# Fitting a minibinder to a Bacteroidota general stress protein

A tryptophan lies on one of the strands of this target, a general stress protein from Bacteroidota. Nearby tyrosines, phenylalanines and leucines make a largely hydrophobic surface, with acidic residues at one edge. Our 69-residue helical minibinder lays its fourth helix across this surface, supported by its second and third.

Target sequence: MGDIQNLSDKDAIKKMQELGSGETCLFCTFGEGEDEDLQFRPMSTLAIDDNGHCWFFSDRRSAKDEQIDEYNKVYLLYSNPGKQNYMAIEGSAIVSRDQAKIDELWNPIAKAWFKDGKDDPYISVIEVTPHKAHYWDTKHGKMISFLKILAAAVTGKTMDDGVEGKLQVP

Starting binder: DDILDKLFKKIANGEMTIKELIKALKEYGFTPEEIMEAMEKFLEKYGYDDEKNQIFSAIILLVIIRLSR

The predicted pose of the binder on its target:
Amino acid sequence: MGDIQNLSDKDAIKKMQELGSGETCLFCTFGEGEDEDLQFRPMSTLAIDDNGHCWFFSDRRSAKDEQIDEYNKVYLLYSNPGKQNYMAIEGSAIVSRDQAKIDELWNPIAKAWFKDGKDDPYISVIEVTPHKAHYWDTKHGKMISFLKILAAAVTGKTMDDGVEGKLQVP
Amino acid sequence: DDILDKLFKKIANGEMTIKELIKALKEYGFTPEEIMEAMEKFLEKYGYDDEKNQIFSAIILLVIIRLSR
């Protein structure tokens, strides 16, 4: 069943899309002091694509964009206590101003945050490459989420911008 | 049993920082499973609205991940 262990990467991306695409997460950024510089805020997840990359709009003047430029480590926390499921994505973020990507991801909800529309000069795009994902389903099968993470440590690879590790996500 | 409730009330009320909560939980030695279970019971007993509960539980999830490091 070696293919099933590698299949967890595709299953992990689909689960990430199910729990995260279009959802609000707690977006966590760090600084050189790690937990001492930890900042977080709710952010709308524009999309989680078929490669597991998570996309956000941001304001390039924001403290989070500055933190990402110096320390690209981020956490994305999707919590649904009413449904008793939770997901945490640990990844690395890149801030850009790719206008083609802004146009692709633009939606009516973004209009509330950017008054000048998709041509607003302060829009930035954040792309998060996932390195590790944690799933909890505390209603039923909560063991499955933690067991898959522990089992994946046997065969997993991490994709730290082309570096491999122990994780079921690409 | 009432230690986790006390800590959860402090973090929910803004009377404790994430760093302080992590330190306290390390000193008591609670497992991630114990913390998650207690958090859900806390929300059943004291929960407010969906948005506040979502933010609170996300903060606890963050704490659990940082404890495991």
């Amino acid at each position: 069943m070696g293919d099933i262990q590698n299949l967890s990467d595709k299953d992990a991306i689909k689960k990430m899309q199910e729990l995260g695409s279009g959802e609000t997460c707690l977006f966590c950024t760090f600084g050189e002091g790690e937990d001492e510089d930890l900042q977080f805020r709710p952010m709308s997840t524009l999309a989680i694509d078929d490669n597991g990359h998570c996309w956000f709009f941001s304001d390039r003047r924001s403290a989070k964009d500055e933190q990402i430029d110096e320390y690209n480590k981020v956490y994305l926390l999707y919590s649904n206590p009413g449904k008793q499921n939770y997901m945490a994505i640990e990844g690395s973020a890149i801030v850009s101003r790719d206008q083609a990507k802004i146009d692709e991801l633009w939606n009516p909800i973004a209009k509330a945050w950017f008054k000048d529309g998709k041509d607003d000069p302060y829009i930035s795009v954040i792309e998060v490459t996932p390195h590790k994902a944690h799933y909890w389903d505390t209603k039923h099968g909560k063991m499955i989420s933690f067991l898959k993470i522990l089992a994946a440590a046997v065969t997993g690879k991490t994709m730290d911008d082309g570096v491999e590790g122990k994780l079921q996500v690409p | 049993d009432d230690i986790l409730d006390k800590l959860f009330k402090k973090i929910a009320n803004g009377e404790m920082t994430i760093k302080e909560l992590i330190k306290a939980l390390k000193e008591y030695g609670f497992t991630p499973e114990e913390i998650m279970e207690a958090m859900e019971k806390f929300l059943e007993k004291y929960g407010y609205d969906d948005e506040k509960n979502q933010i609170f539980s996300a903060i606890i999830l963050l704490v659990i991940i940082r404890l495991s490091r």

Every structure here is a computed model, and every verdict on binding is a prediction rather than a measurement. Each round makes replacements in the parent sequence, meaning the best design so far. Replacements always belong to the binder, and the residues they contact belong to the target.

## Round 1: M36Y and R66K

M36, on helix 3, rests against the target's Y86 and W136. R66, on helix 4, packs against F30 and Y75, hydrogen-bonds to Y75, and forms salt bridges with E34 and D35. Relative to the parent sequence, this variant is predicted to bind worse.

Tyrosine keeps both of methionine's partners, but lysine retains only the D35 bridge. It has arginine's charge without the broad, flat group that donates several hydrogen bonds, which may explain the decline.

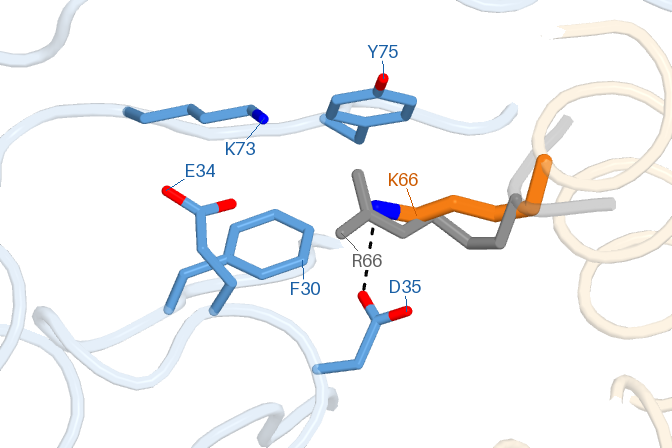
R66K (old side chain gray, new orange) beside the target's F30, E34, D35 and Y75 (blue). Only one of the repeated predictions is pictured each time, with dashes for its possible hydrogen bonds; the text follows the consensus of the predictions, so the two can differ.

## Round 2: I18A, N53L and F56L

I18, on helix 2, leans on the target's L38 and F40. On helix 4, N53 grazes P81 and F56 has no lasting contact. With these three replacements, the binder's predicted grip loosens.

Alanine only brushes F40, and neither leucine adds a contact. Lost hydrophobic packing at position 18 is a plausible cause.

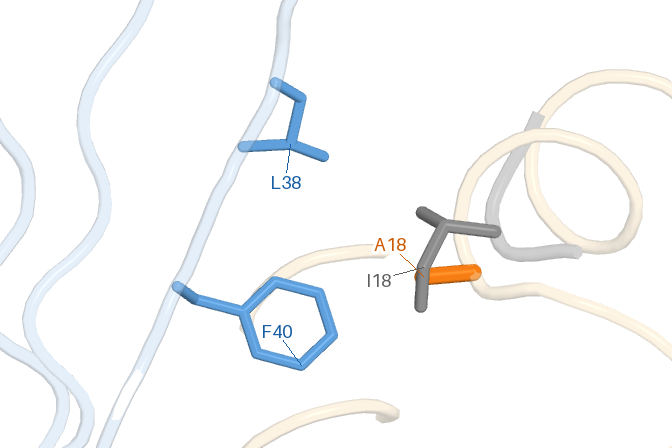
I18A with the target's L38 and F40.

## Round 3: K19Y, L61R and L62P

K19, on helix 2, forms a salt bridge with the target's E36. L61 and L62 sit centrally on helix 4, the first against L77, Y86, A88 and W136, the second against C28, L38, Y75 and L77. In this variant, the computed hold on the target is far weaker.

The model finds no reliable placement, so there are no new contacts to read. Arginine would bring charge into a hydrophobic patch, and proline tends to break helices; either could be responsible.

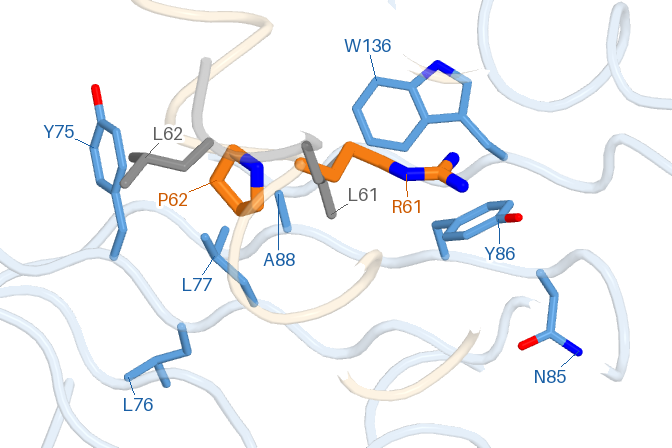
L61R and L62P, overlaid on the parent's pose, near the target's Y75, L77, Y86 and W136.

## Round 4: R66A and R69L

R66 reaches the target's F30, E34, D35 and Y75. R69, the binder's last residue, also hydrogen-bonds to Y75, and both arginines lie near the like-charged K73. Compared with the parent sequence, this variant is expected to bind worse.

Alanine loses touch with the target, and leucine merely skims Y75. Any relief from repulsion by K73 seems too small to repay the lost polar bonds.

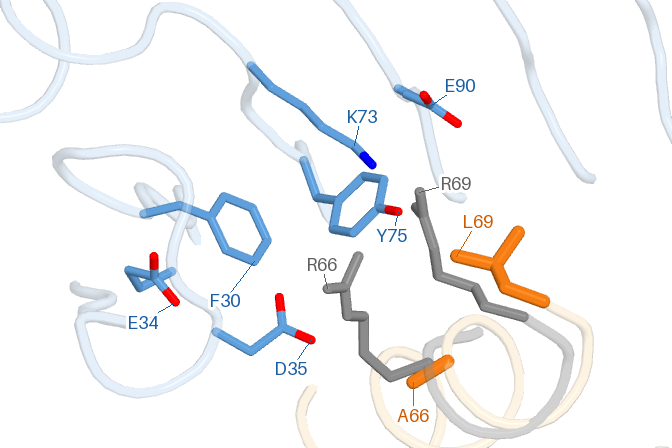
R66A and R69L among the target's F30, E34, D35, K73 and Y75.

## Round 5: E40W and Q54T

E40, on helix 3, packs against and hydrogen-bonds to the target's Y86 and T138. Q54, on helix 4, lightly touches T24, S79 and P81. Replacing both loosens the modelled grip sharply.

Tryptophan finds no stable partner, while threonine stays marginal. The large ring system may fit poorly here, giving up glutamate's contacts for nothing in return.

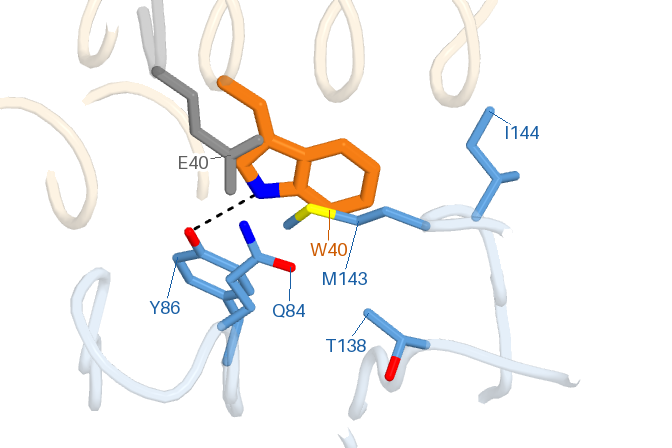
E40W near the target's Q84, Y86 and T138.

## Round 6: I18M, Q54T and L61M

I18 meets the target's L38 and F40, Q54 is peripheral, and L61 covers L77, Y86, A88 and W136. The triple variant's predicted hold is weaker.

M18 loses F40, and T54 remains at the fringe. M61 spreads onto Y78, S79 and M87, while the binder's I65 slips off A88. Flexible methionine may reach farther without fitting as snugly.

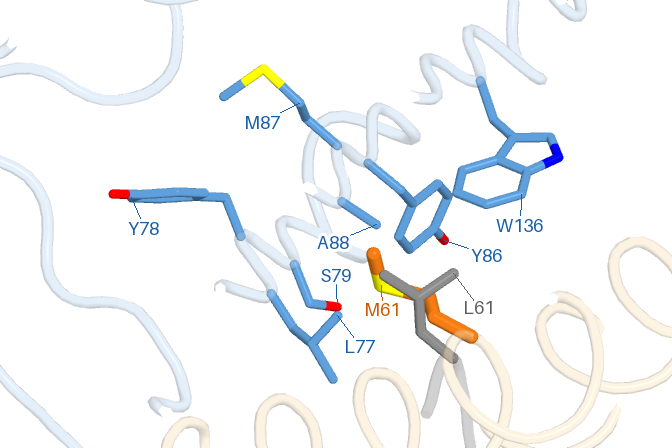
L61M against the target's L77, S79, Y86, A88 and W136.

## Round 7: K19L, L62V and R66I

K19 pairs with the target's E36, L62 nestles among C28, L38, Y75 and L77, and R66 links the aromatic and acidic residues. Relative to the parent sequence, this combination is predicted to bind far worse.

L19 lies against D35 and E36 but cannot form salt bridges. V62 reaches only L77, and I66 only F30. The binder's R69 picks up D35, but that apparently cannot offset the lost packing and charge pairs.

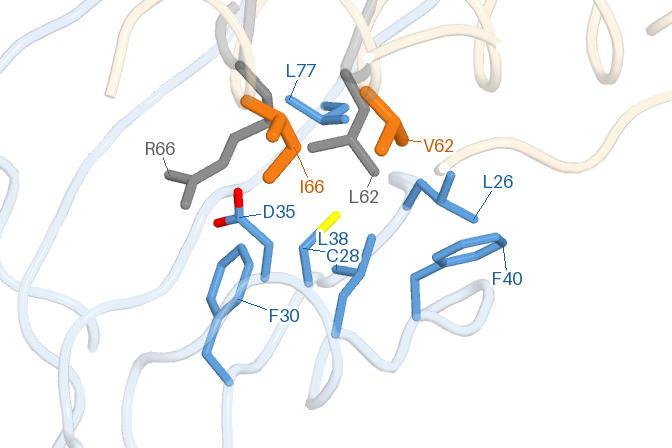
R66I and L62V with the target's C28, F30, D35, L38 and L77.

## Round 8: M39V and E40L

These helix 3 neighbors both contact the target's Y86, and E40 also bonds to T138. Changing them together greatly loosens the predicted grip.

Valine falls out of contact, and leucine keeps only packing against Y86. The whole binder shifts, pulling its L61 off the target's L77. Helix 3 may therefore help position helix 4.

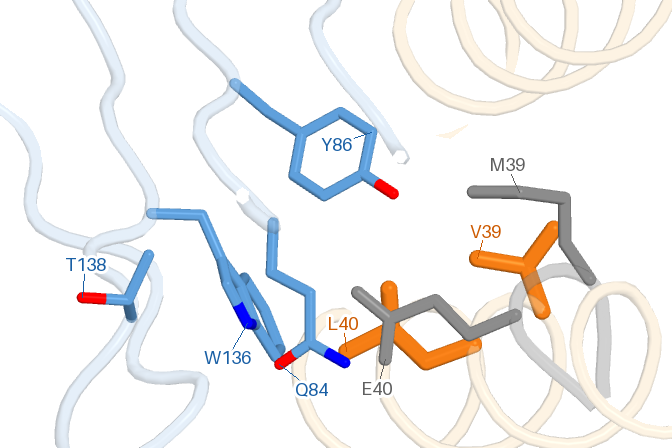
E40L and M39V near the target's Y86, W136 and T138.

## Round 9: M36Q and E40L

M36 touches the target's Y86 and W136, while E40 engages Y86 and T138. In this variant, the computed hold is much weaker.

Glutamine keeps W136 and reaches I144 and F146, but leaves Y86, which leucine now only grazes. As in round 8, weakened contact with this tyrosine is a likely contributor.

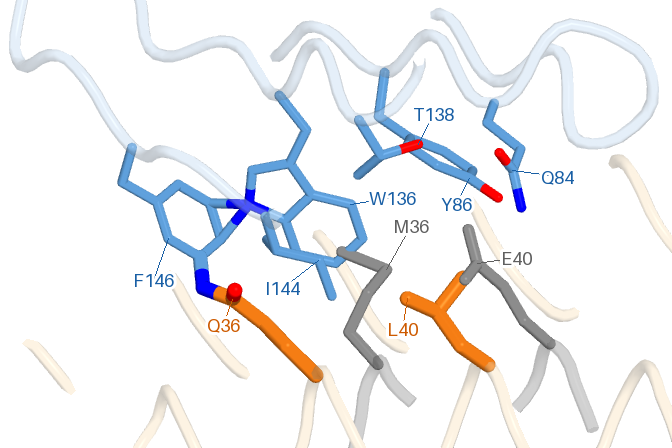
M36Q and E40L with the target's Y86, W136, I144 and F146.

## Round 10: I22L, M36L and L43E

I22, on helix 2, brushes the target's D35. On helix 3, M36 meets Y86 and W136, and L43 rests on P81. Against the parent sequence, this trio is predicted to bind worse.

L22 makes no lasting contact, while L36 keeps both aromatics and adds T138. E43 hardly reaches P81, and its charge is probably a poor match for that nonpolar ring.

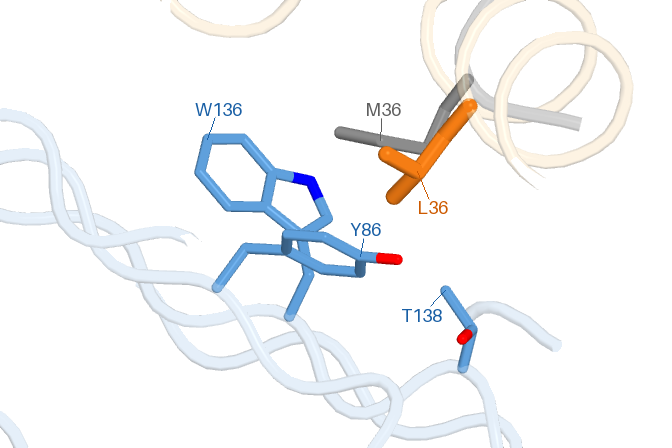
M36L beside the target's Y86, W136 and T138.

## Round 11: M36A and L61M

M36 and L61 approach the target's Y86 and W136 from different helices, with L61 also covering L77 and A88. These replacements loosen the modelled grip severely.

Alanine abandons both rings and only skims I144. M61 gains S79 and M87 but loses L77. Removing most of the side chain at 36 likely leaves the aromatic pair poorly covered.

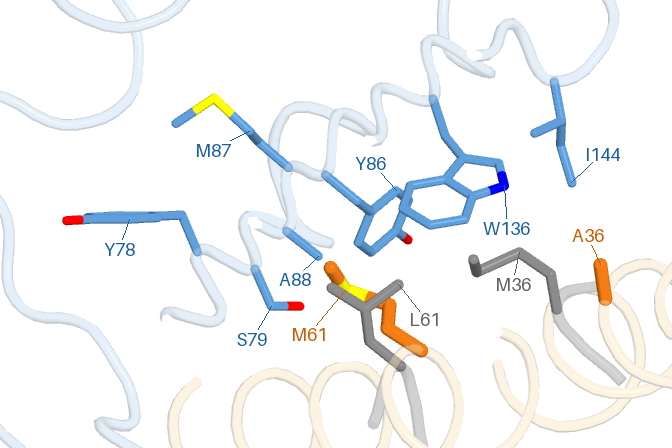
L61M and M36A around the target's S79, Y86, M87 and W136.

## Round 12: E40Y and L62I

E40 bonds to the target's Y86 and T138, and L62 contacts C28, L38, Y75 and L77. The variant's predicted hold is far weaker.

Tyrosine trades glutamate's partners for packing and a hydrogen bond with Q84. Isoleucine gains the target's F40 but loses C28 and L38. Like valine, it branches next to the backbone, a shape that may fill this pocket poorly.

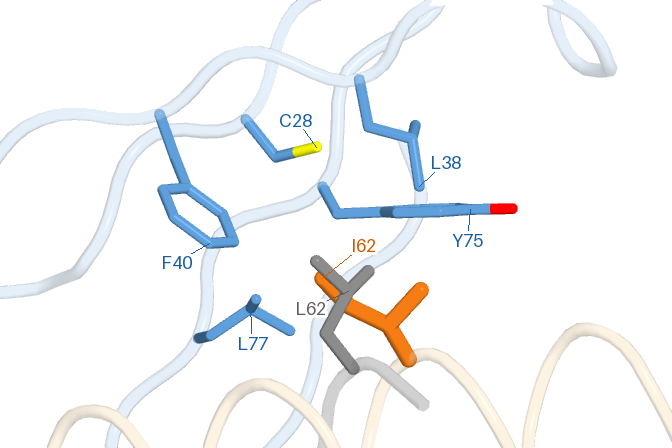
L62I among the target's C28, L38, F40, Y75 and L77.

## Round 13: I55R and L62F

I55, on helix 4, has no stable target contact, while L62 occupies the pocket lined by C28, L38, Y75 and L77. Relative to the parent sequence, this variant is predicted to bind better.

Phenylalanine keeps all of leucine's partners and adds the target's F30 and F40, suggesting that the pocket has room for an aromatic ring. R55 only brushes L26 and F40, so F62 looks the likelier contributor, though neither is tested alone. Both carry forward into the new parent sequence.

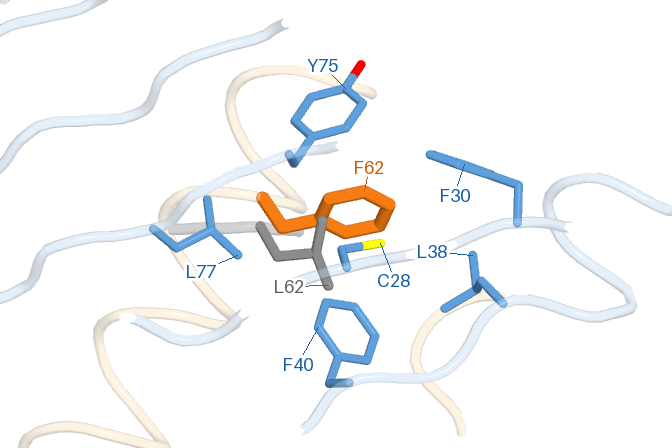
L62F among the target's C28, F30, L38, F40, Y75 and L77.

## Round 14: E40D and R66H

In the new parent, E40 hydrogen-bonds to the target's Q84, Y86 and T138 and packs against the last two. R66 contacts F30, D35 and Y75. With both shortened, the predicted grip loosens drastically.

Aspartate preserves the hydrogen bonds but stops packing on Y86. Histidine keeps just a hydrogen bond to D35, and the binder's F62 loses C28 and L77. Reach seems to matter alongside polarity.

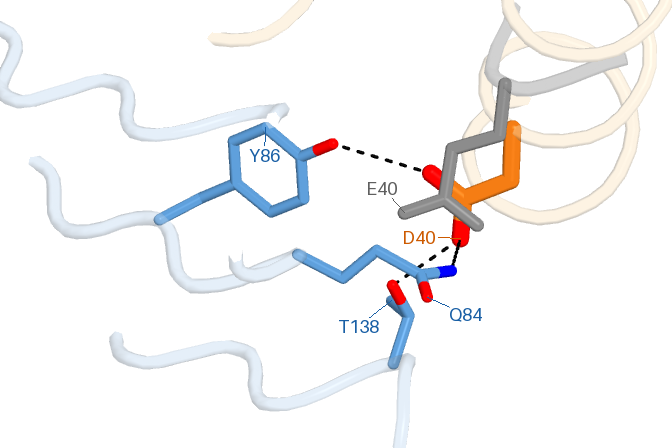
E40D with the target's Q84, Y86 and T138.

## Round 15: E40F, Q54M and R66V

E40 engages the target's Q84, Y86 and T138, Q54 now hydrogen-bonds to the backbone of S79, and R66 meets F30, D35 and Y75. In this variant, the computed hold is weaker.

Phenylalanine packs against Y86 and T138, and methionine against S79, both without the former hydrogen bonds. Valine has no lasting partner. Losing R66 is again a suspect, though the three effects cannot be separated.

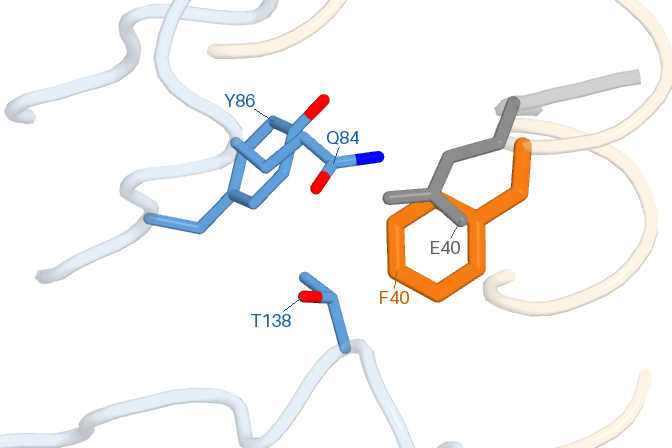
E40F near the target's Q84, Y86 and T138.

## Round 16: E33M and A58F

E33, on helix 3, grazes the target's M143 and I144, while A58, on helix 4, sits against L26. Compared with the parent sequence, this pair is expected to bind worse.

Methionine packs along G141, K142 and M143, and phenylalanine adds L77, Y78 and S79. However, the binder's I18, L43 and F62 each lose a partner. A bulky ring at 58 may prop the surfaces apart.

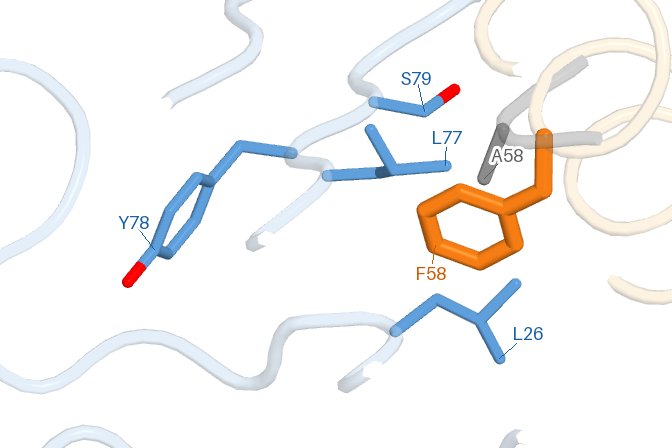
A58F beside the target's L26, L77, Y78 and S79.

## Round 17: E40F, I65V and R69Q

E40 bonds to the target's Q84, Y86 and T138. I65, on helix 4, touches Y75, H134 and W136, and R69 bonds to Y75 close to K73. Together, these replacements tighten the predicted grip.

Phenylalanine now packs against both Y86 and W136, and valine meets E90 and H134. Glutamine keeps the Y75 bond, adds one to E90 and removes a positive charge near K73. The binder's E33 also gains W136 and a hydrogen bond to the M143 backbone.

Better aromatic packing and less repulsion could both help. E40F also appears in the unsuccessful round 15, so the credit belongs to the combination, and all three are kept.

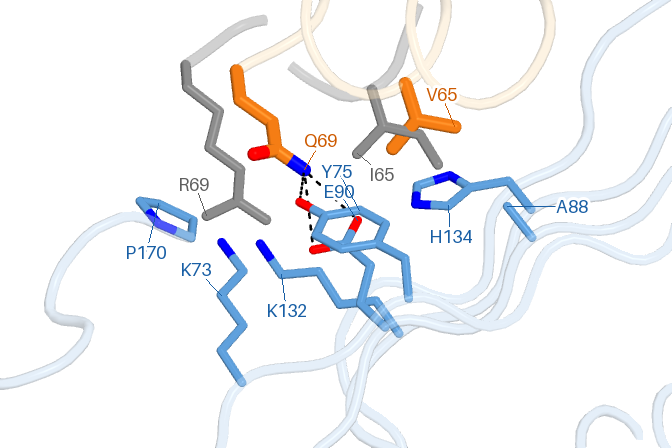
I65V and R69Q near the target's K73, Y75, E90 and H134.

## What this target wants

The best design overall comes from round 17. It carries E40F, I55R, L62F, I65V and R69Q, has a confidently modelled interface, and is predicted to bind better than the start.

Final binder: DDILDKLFKKIANGEMTIKELIKALKEYGFTPEEIMEAMFKFLEKYGYDDEKNQRFSAIILFVIVRLSQ

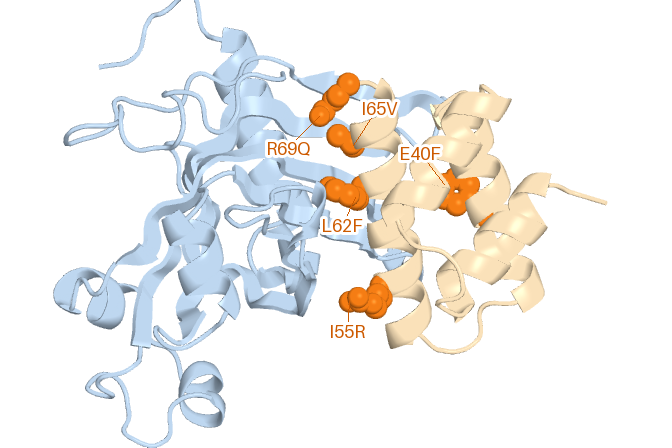
The final complex, with the target pale blue, the binder pale orange and the replaced side chains as orange spheres.

The predictions favor a hydrophobic center on helix 4: phenylalanine at 62 for the pocket around the target's F30, L38 and Y75, leucine at 61, and a small residue at 58. On helix 3, they favor methionines at 36 and 39 against the target's Y86, with leucine at 43 against P81. Phenylalanine suits position 40, at least when accompanied by valine at 65 and glutamine at 69.

At the edge, they favor arginine at 66 for the target's D35 and Y75, and a neutral hydrogen-bonding residue at 69. The best design also retains I18 for packing and K19 for the target's E36.

Since replacements always come in groups, individual preferences remain inferences. Still, every variant that replaces M36, L61 or R66 has weaker predicted binding. The predictions also discourage proline, valine or isoleucine at 62, charge at 61, and extra bulk that gains local contacts while displacing the rest of the interface.